Nanobody substitutions against a Shewanella DUF6916 protein

The binder covers a surface made mostly of β-strands, with a few adjoining loop residues, on a DUF6916 domain-containing protein from Shewanella. A tryptophan, a phenylalanine and a cysteine form a hydrophobic patch there, accompanied by polar and charged side chains. The sequence shown may be a single domain of the protein.

Target sequence: MIDQANNLPIPSYQTFKQLIGKTVNVEDPQGNHLELIIDEIVTGSAHNQNYESFTTRLKDTLPNRVPQGCYTFSHPIIGKQWLFCSAISATQYEIVINREVEL

Starting nanobody (VHH): DVQLVESGGGLVQPGGSLRLSCAASESISSINVLAWYRQGPGEQRELVAVILLTGSTYYADSVKGRFTISRDNAKNMVYLLMSNLRPEDTAVYYCNRYQHIPWGQGTQVTVSS

Structure prediction before any mutation:
Amino acid sequence: MIDQANNLPIPSYQTFKQLIGKTVNVEDPQGNHLELIIDEIVTGSAHNQNYESFTTRLKDTLPNRVPQGCYTFSHPIIGKQWLFCSAISATQYEIVINREVEL
Amino acid sequence: DVQLVESGGGLVQPGGSLRLSCAASESISSINVLAWYRQGPGEQRELVAVILLTGSTYYADSVKGRFTISRDNAKNMVYLLMSNLRPEDTAVYYCNRYQHIPWGQGTQVTVSS
């Protein structure tokens, strides 16, 4: 069993907030790596103390490097997270997280 | 708002197969991202499979090679074909649009020996 860093549960809103301003590694299906900066975390209308709904916004310094799709995002604080990433502009991306607080 | 209703869950033995269905109340022809999620006992809901309007598909490592997502835009249906099922696949399965809330009721899949 070797999933401490690879298959962690989806992190909380508070955990993602710790990454604002920091870089995360993004691995594509071919094993190529690049880094994106976590720019801000925006809560959605369903976000409350029992249910977290938030969008992590990321930015790049070079355009068009992350076409929409699923990627592995990693950082020591969040481990490895397989997530769908949407492009909202040439250098801006979004990841939506929905999770229940304390099941 | 498009309503999505899951069905087709049940009790199955390890190694068995099931096909889950997701019926949409309106046309899905313009919905870019449709997905299946699952939630096991005491766990968060996790993304299992994604299908884009283009036909591109993505799968979590835990299900890759065993599950197949498909969409039938003419019938307003999304499917998840599950094969070689394992006890750890036991969960409530949800169909949804990416970034859309609320969740449906889901359909229970139980894999037990």

Numbering is sequential along each chain and follows no antibody scheme. All structures here, and all verdicts on whether a substitution helps, harms or leaves binding alone, come from computation rather than measurement.

At the start, binder V33, V50, L52 and Y98 surround target F84, while binder L47, Y58 and A60 lie against target W82. Framework residues Q39, Q44 and R45 of the binder engage target E100, and binder I101 and W103 meet target Y51. Each trial makes one substitution in the template, the best design so far, and is compared with it.

Trial 1 makes N32L in CDR1, where the asparagine hydrogen-bonds to target Q68. Predicted binding is much weaker, and the variant cannot be placed reliably on the target. Leucine is similar in size but has no amide, so the lost hydrogen bond is a likely cause.

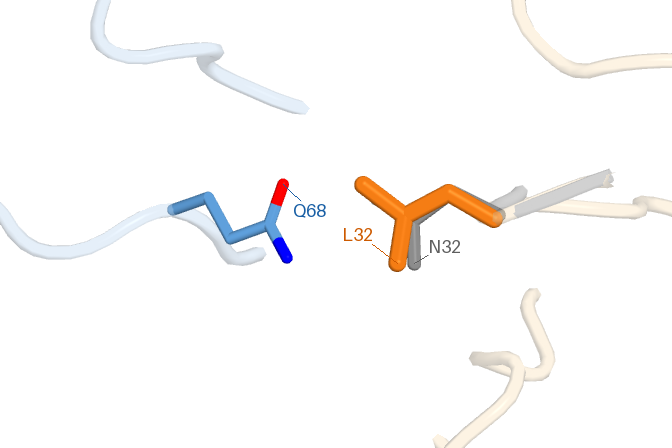
N32L laid onto the template's pose near target Q68, with the old side chain gray, the new one orange and target residues blue. Only one of the repeated predictions is pictured each time, with dashes for its possible hydrogen bonds; only those that persist from model to model count as bonds in the text.

Trial 2, L52N, changes a CDR2 leucine that rests against target Q68 and F84. The result is far weaker predicted binding, with no dependable model of the complex. A polar amide is probably a poor replacement for hydrocarbon beside the phenylalanine ring.

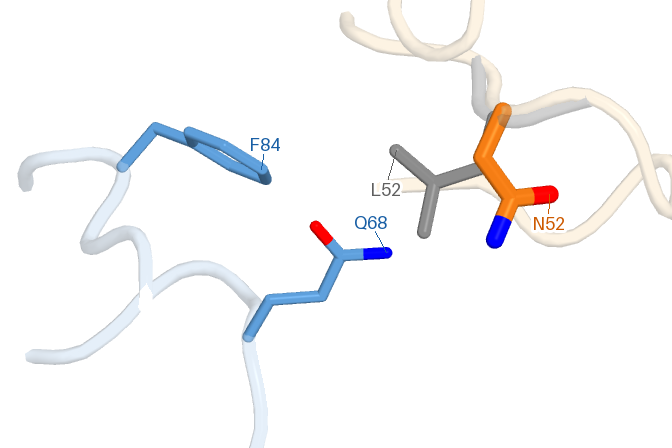
L52N laid onto the template's pose, with target Q68 and F84.

In trial 3, V50G removes a CDR2 side chain that touches target C70 and F84. Predicted binding is weaker, and the binder's placement becomes uncertain. Glycine may leave a gap over the hydrophobic patch and loosen the binder's own strand.

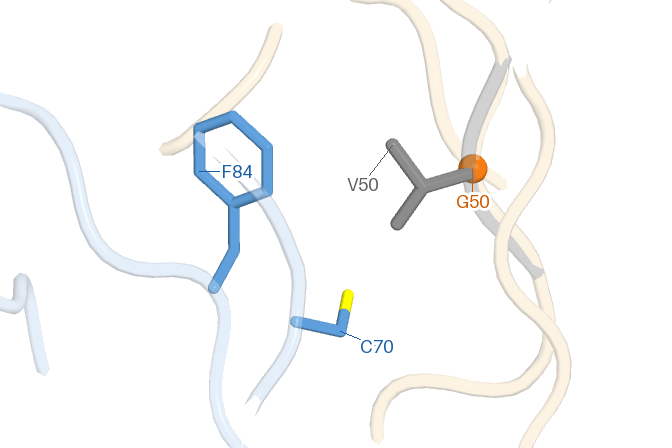
V50G laid onto the template's pose, with target C70 and F84.

Trial 4 makes Y98A in CDR3. The tyrosine lies against target F84 and hydrogen-bonds to the backbone of target F84 and V96. Predicted binding is stronger, and Y98A joins the template. The alanine has no consistent target contact, but neighboring binder Q99 gains a backbone hydrogen bond to target N98. Removing the ring may let the loop settle closer, outweighing the bonds given up.

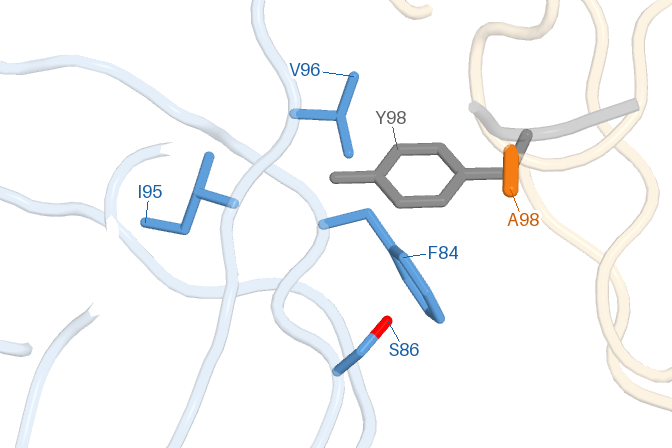
Y98A with target F84, S86, I95 and V96.

Trial 5, Y59P, replaces a CDR2 tyrosine that only grazes target W82. Predicted binding becomes much weaker. Proline keeps that marginal contact, while binder Q44 loses its contact with target I10. Proline restricts the backbone and lacks an amide hydrogen, so it may distort the strand and shift the framework.

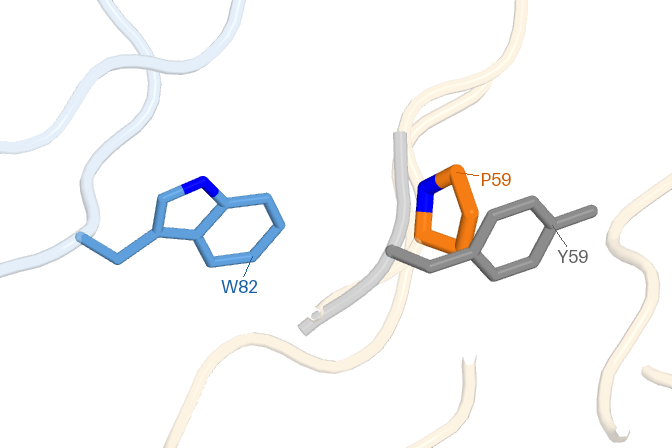
Y59P beside target W82.

Trial 6 puts I101P into CDR3, where the template's isoleucine touches target A46, Y51 and N98. Predicted binding is far weaker, and no trustworthy arrangement of the pair emerges. Those contacts may be lost, but the likelier problem is the constraint proline places on the loop's backbone.

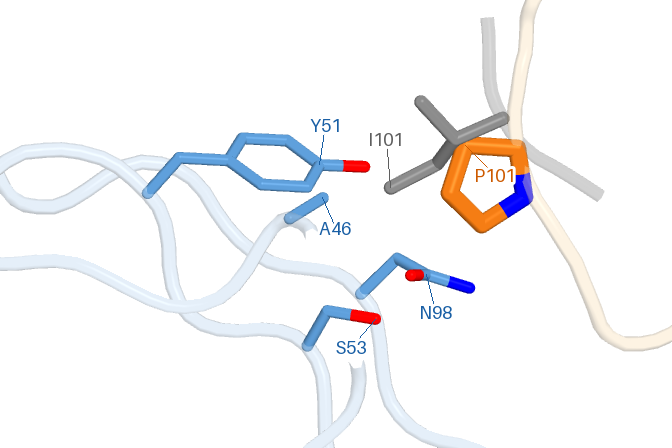
I101P with target A46, Y51, S53 and N98.

In trial 7, L52K replaces the leucine that now contacts only target F84. This gives much weaker predicted binding and leaves the complex poorly defined. Lysine's charged tip is presumably costly to shield from water beside a hydrophobic patch.

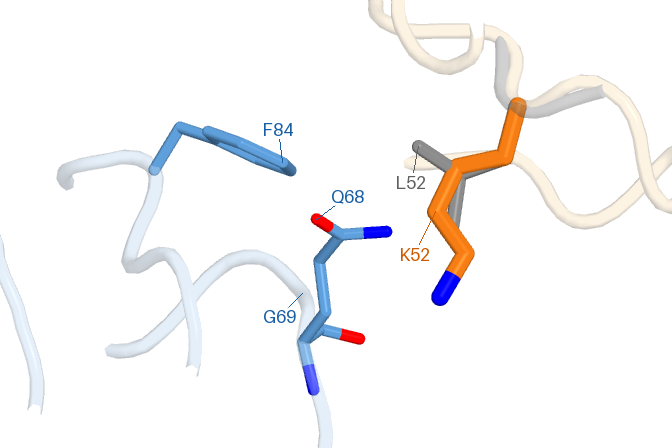
L52K laid onto the template's pose, with target Q68, G69 and F84.

Trial 8 makes Q99G in CDR3. The glutamine touches target V96 and has a backbone hydrogen bond to target N98. Predicted binding comes out stronger, so Q99G is carried forward with Y98A. Glycine keeps the backbone bond. Binder A98 now reaches target F84 and binder W103 rests on target N98, while binder I101 leaves target Y51 and N98. A smaller, more flexible residue seems to let CDR3 reseat itself against the strands.

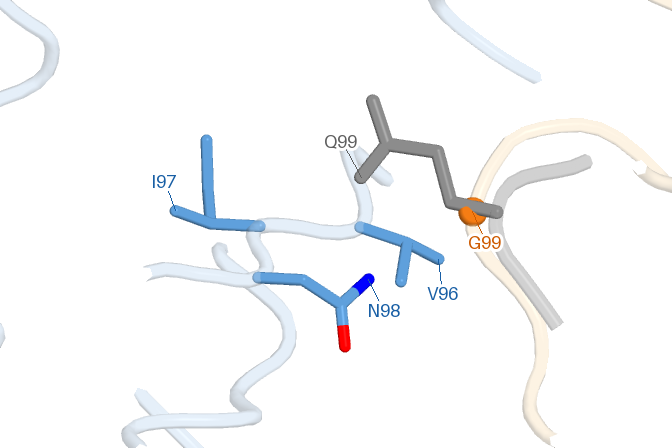
Q99G with target V96, I97 and N98.

Trial 9, L52Q, changes the leucine lying against target F84. Predicted binding is much weaker, without a reliable docked structure. Glutamine is uncharged and longer than asparagine, so the fault shared by the three replacements appears to be polarity rather than charge or length alone.

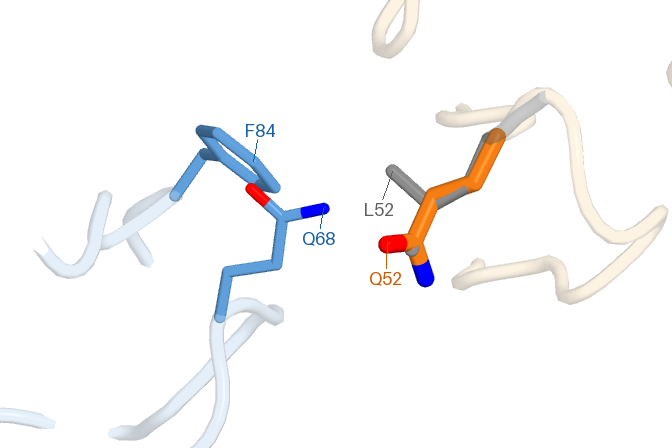
L52Q laid onto the template's pose, with target Q68 and F84.

Trial 10 makes V33Y at a CDR1 valine that also contacts target F84. Far weaker predicted binding follows, and the binder's position is uncertain. The space beside the target's ring is probably too small for a tyrosine.

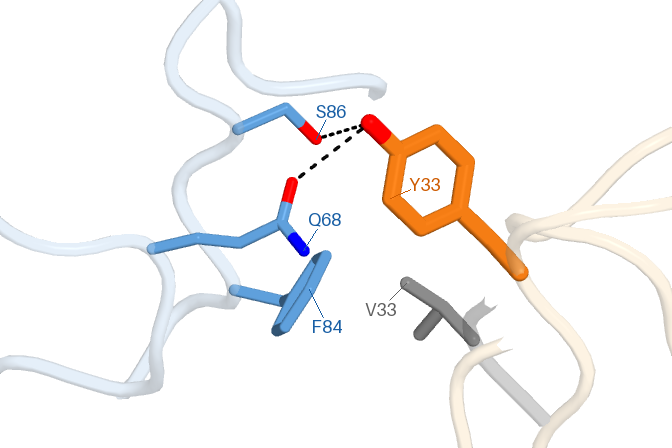
V33Y with target Q68, F84 and S86.

In trial 11, Y58R replaces a CDR2 tyrosine spread over target G69, C70 and W82. Predicted binding is much weaker, and the modelled complex is too uncertain to show new contacts. A flexible, charged arginine likely covers this largely nonpolar spot less well than a ring.

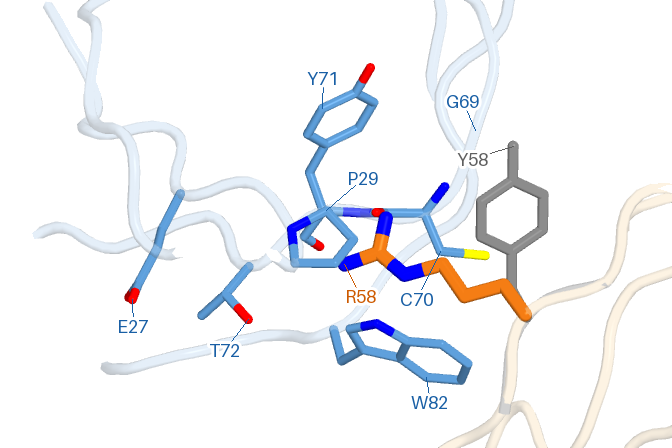
Y58R laid onto the template's pose, with target residues including G69, C70 and W82.

Trial 12, V33I, adds one carbon to the valine touching target F84. Predicted binding turns out far weaker. Isoleucine still meets that ring, but binder N32 loses its hydrogen bond to target Q68 and binder A98 loses contact with target F84. As with tyrosine, the site appears tight, and even a little extra bulk may push neighboring residues off the target.

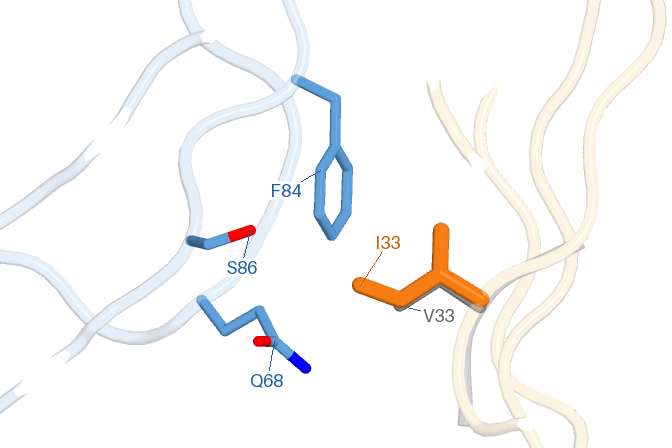
V33I with target Q68, F84 and S86.

Trial 13 makes A98F, where the template's alanine sits against target F84. Predicted binding is much weaker. The new ring touches target F84 and V96, and binder R45 gains a salt bridge to target E100, but binder W103 no longer rests on target N98. Together with the starting tyrosine, this suggests that an aromatic ring here props CDR3 out of its preferred position despite adding contacts.

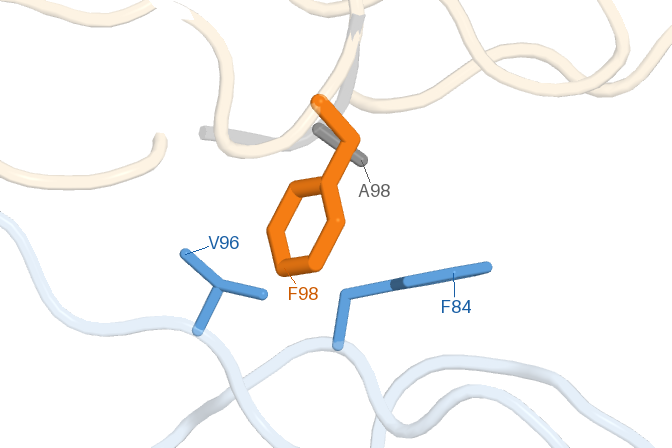
A98F with target F84 and V96.

Trial 14 applies N32L to the current template, whose asparagine still hydrogen-bonds to target Q68. Predicted binding is again far weaker, with no well-defined placement. The preference for a polar partner here seems to survive the changes in CDR3.

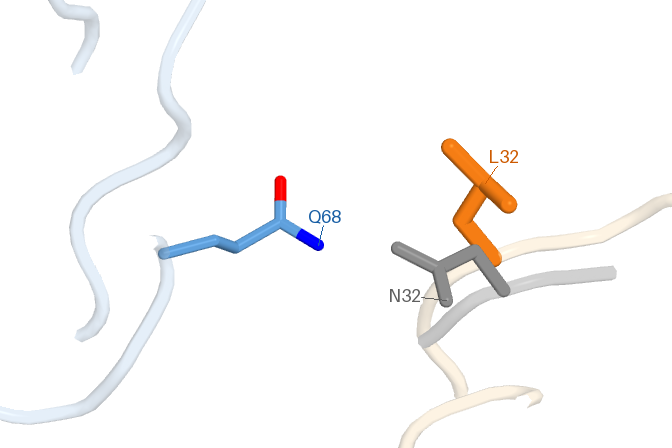
N32L beside target Q68.

In trial 15, I101A shortens an isoleucine that now touches only target A46. Predicted binding is about the same, and the template keeps isoleucine. Alanine makes no lasting target contact, and the binder adopts a different pose. The side chain may be dispensable, which would fit a backbone explanation for I101P, though the changed pose makes that inference less secure.

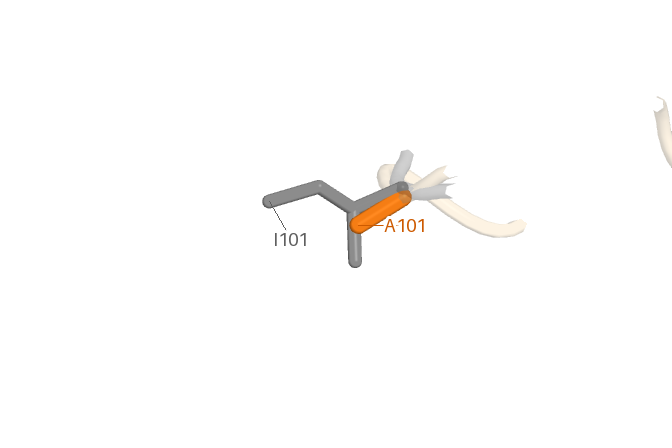
I101A with the old binder laid onto the new pose and no target residue close enough to draw.

Trial 16, Y59W, enlarges the aromatic residue that brushes target W82. Predicted binding is essentially unchanged, and the substitution is not kept. Tryptophan makes the same glancing contact, so its extra surface apparently goes unused.

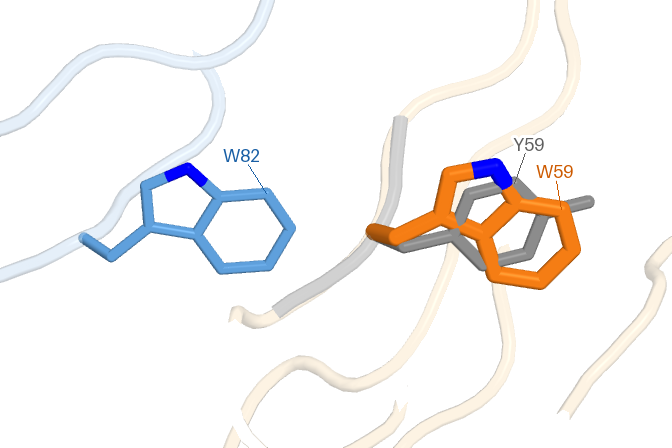
Y59W beside target W82.

Trial 17 makes Y58P at the tyrosine covering target G69, C70 and W82. Predicted binding is stronger, and Y58P enters the template. Proline gives up target G69 but stays against C70 and W82. Its compact nonpolar ring may fit this pair more snugly, and the backbone here seems to accept a constraint that binder position 59 does not.

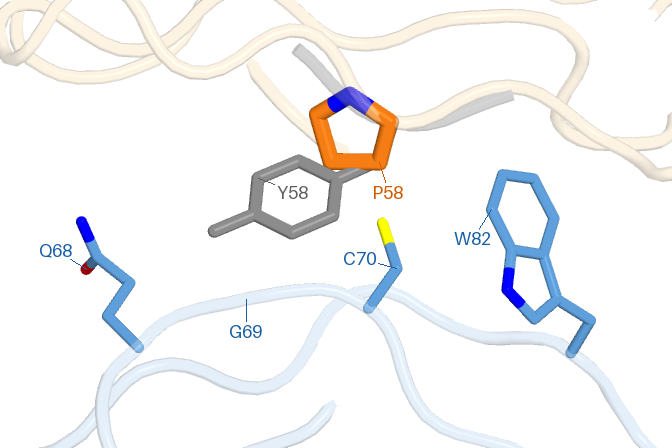
Y58P with target Q68, G69, C70 and W82.

In trial 18, Y59I swaps the tyrosine at the edge of target W82 for a branched aliphatic residue. Predicted binding holds about level, and tyrosine stays in the template. Isoleucine also only skims the tryptophan. Tolerance of such different shapes suggests that the proline penalty here comes from the backbone.

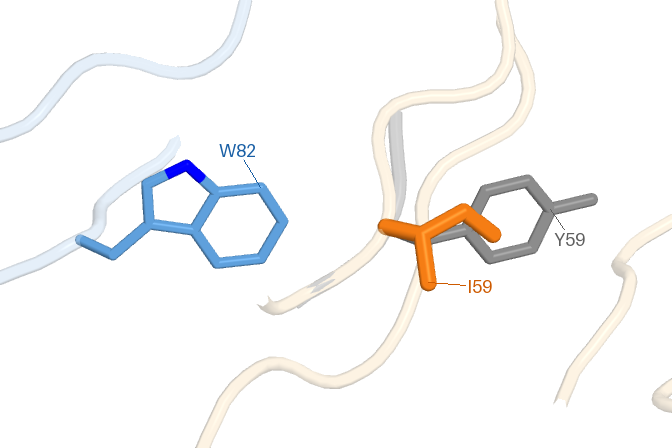
Y59I beside target W82.

Trial 19, P58H, replaces the proline resting on target C70 and W82. Predicted binding is weaker, so proline is retained. Histidine keeps both contacts and regains target G69, so contacts alone do not explain the decline. Its greater polarity, or the loss of proline's rigidity, may be responsible.

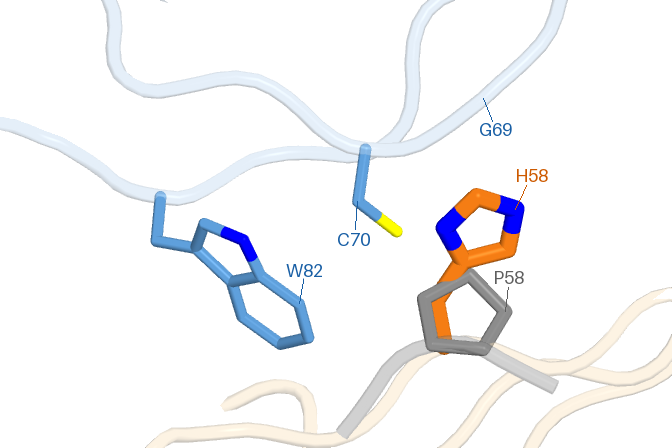
P58H with target G69, C70 and W82.

The best design is the template from trial 17, carrying Y58P, Y98A and Q99G. Its predicted binding is far stronger than that of the starting nanobody, and its interface is modelled with confidence.

Final sequence: DVQLVESGGGLVQPGGSLRLSCAASESISSINVLAWYRQGPGEQRELVAVILLTGSTPYADSVKGRFTISRDNAKNMVYLLMSNLRPEDTAVYYCNRAGHIPWGQGTQVTVSS

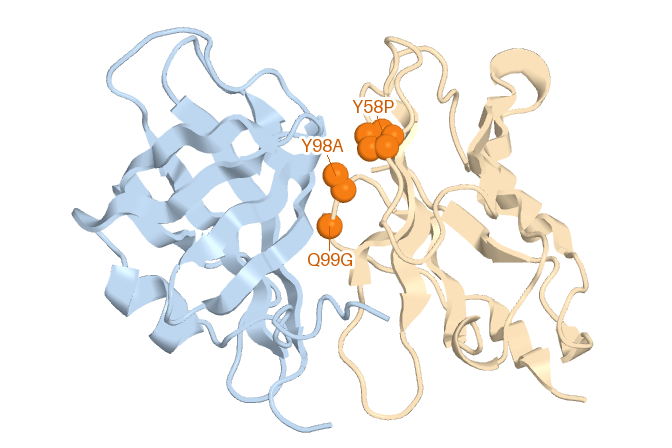
The whole final complex, with the target pale blue, the binder pale orange and the side chains that differ from the start as orange spheres.

The predictions favor a close, nonpolar cover over target C70, W82 and F84. On the binder, that means valine at 33, valine rather than glycine at 50, leucine at 52 and a compact proline at 58. In CDR3 they favor small residues, alanine at 98 and glycine at 99, which appear to let the backbone bond to target N98 while binder W103 meets target Y51 and N98.

Around this core, the favored design keeps binder N32 as a hydrogen-bond partner for target Q68. Its framework also contributes, with Q39 and Q44 bonding to target E100 and L47 and A60 lying on target W82, although no trial tests these positions. Binder positions 59 and 101 look more tolerant, but neither takes proline well.

The predictions argue against polar or charged residues at binder position 52, added bulk at 33, aromatic rings at 98, arginine or histidine at 58, and leucine at 32. On this surface, how well the binder's loops settle seems to matter more than how much of the target any one side chain can reach.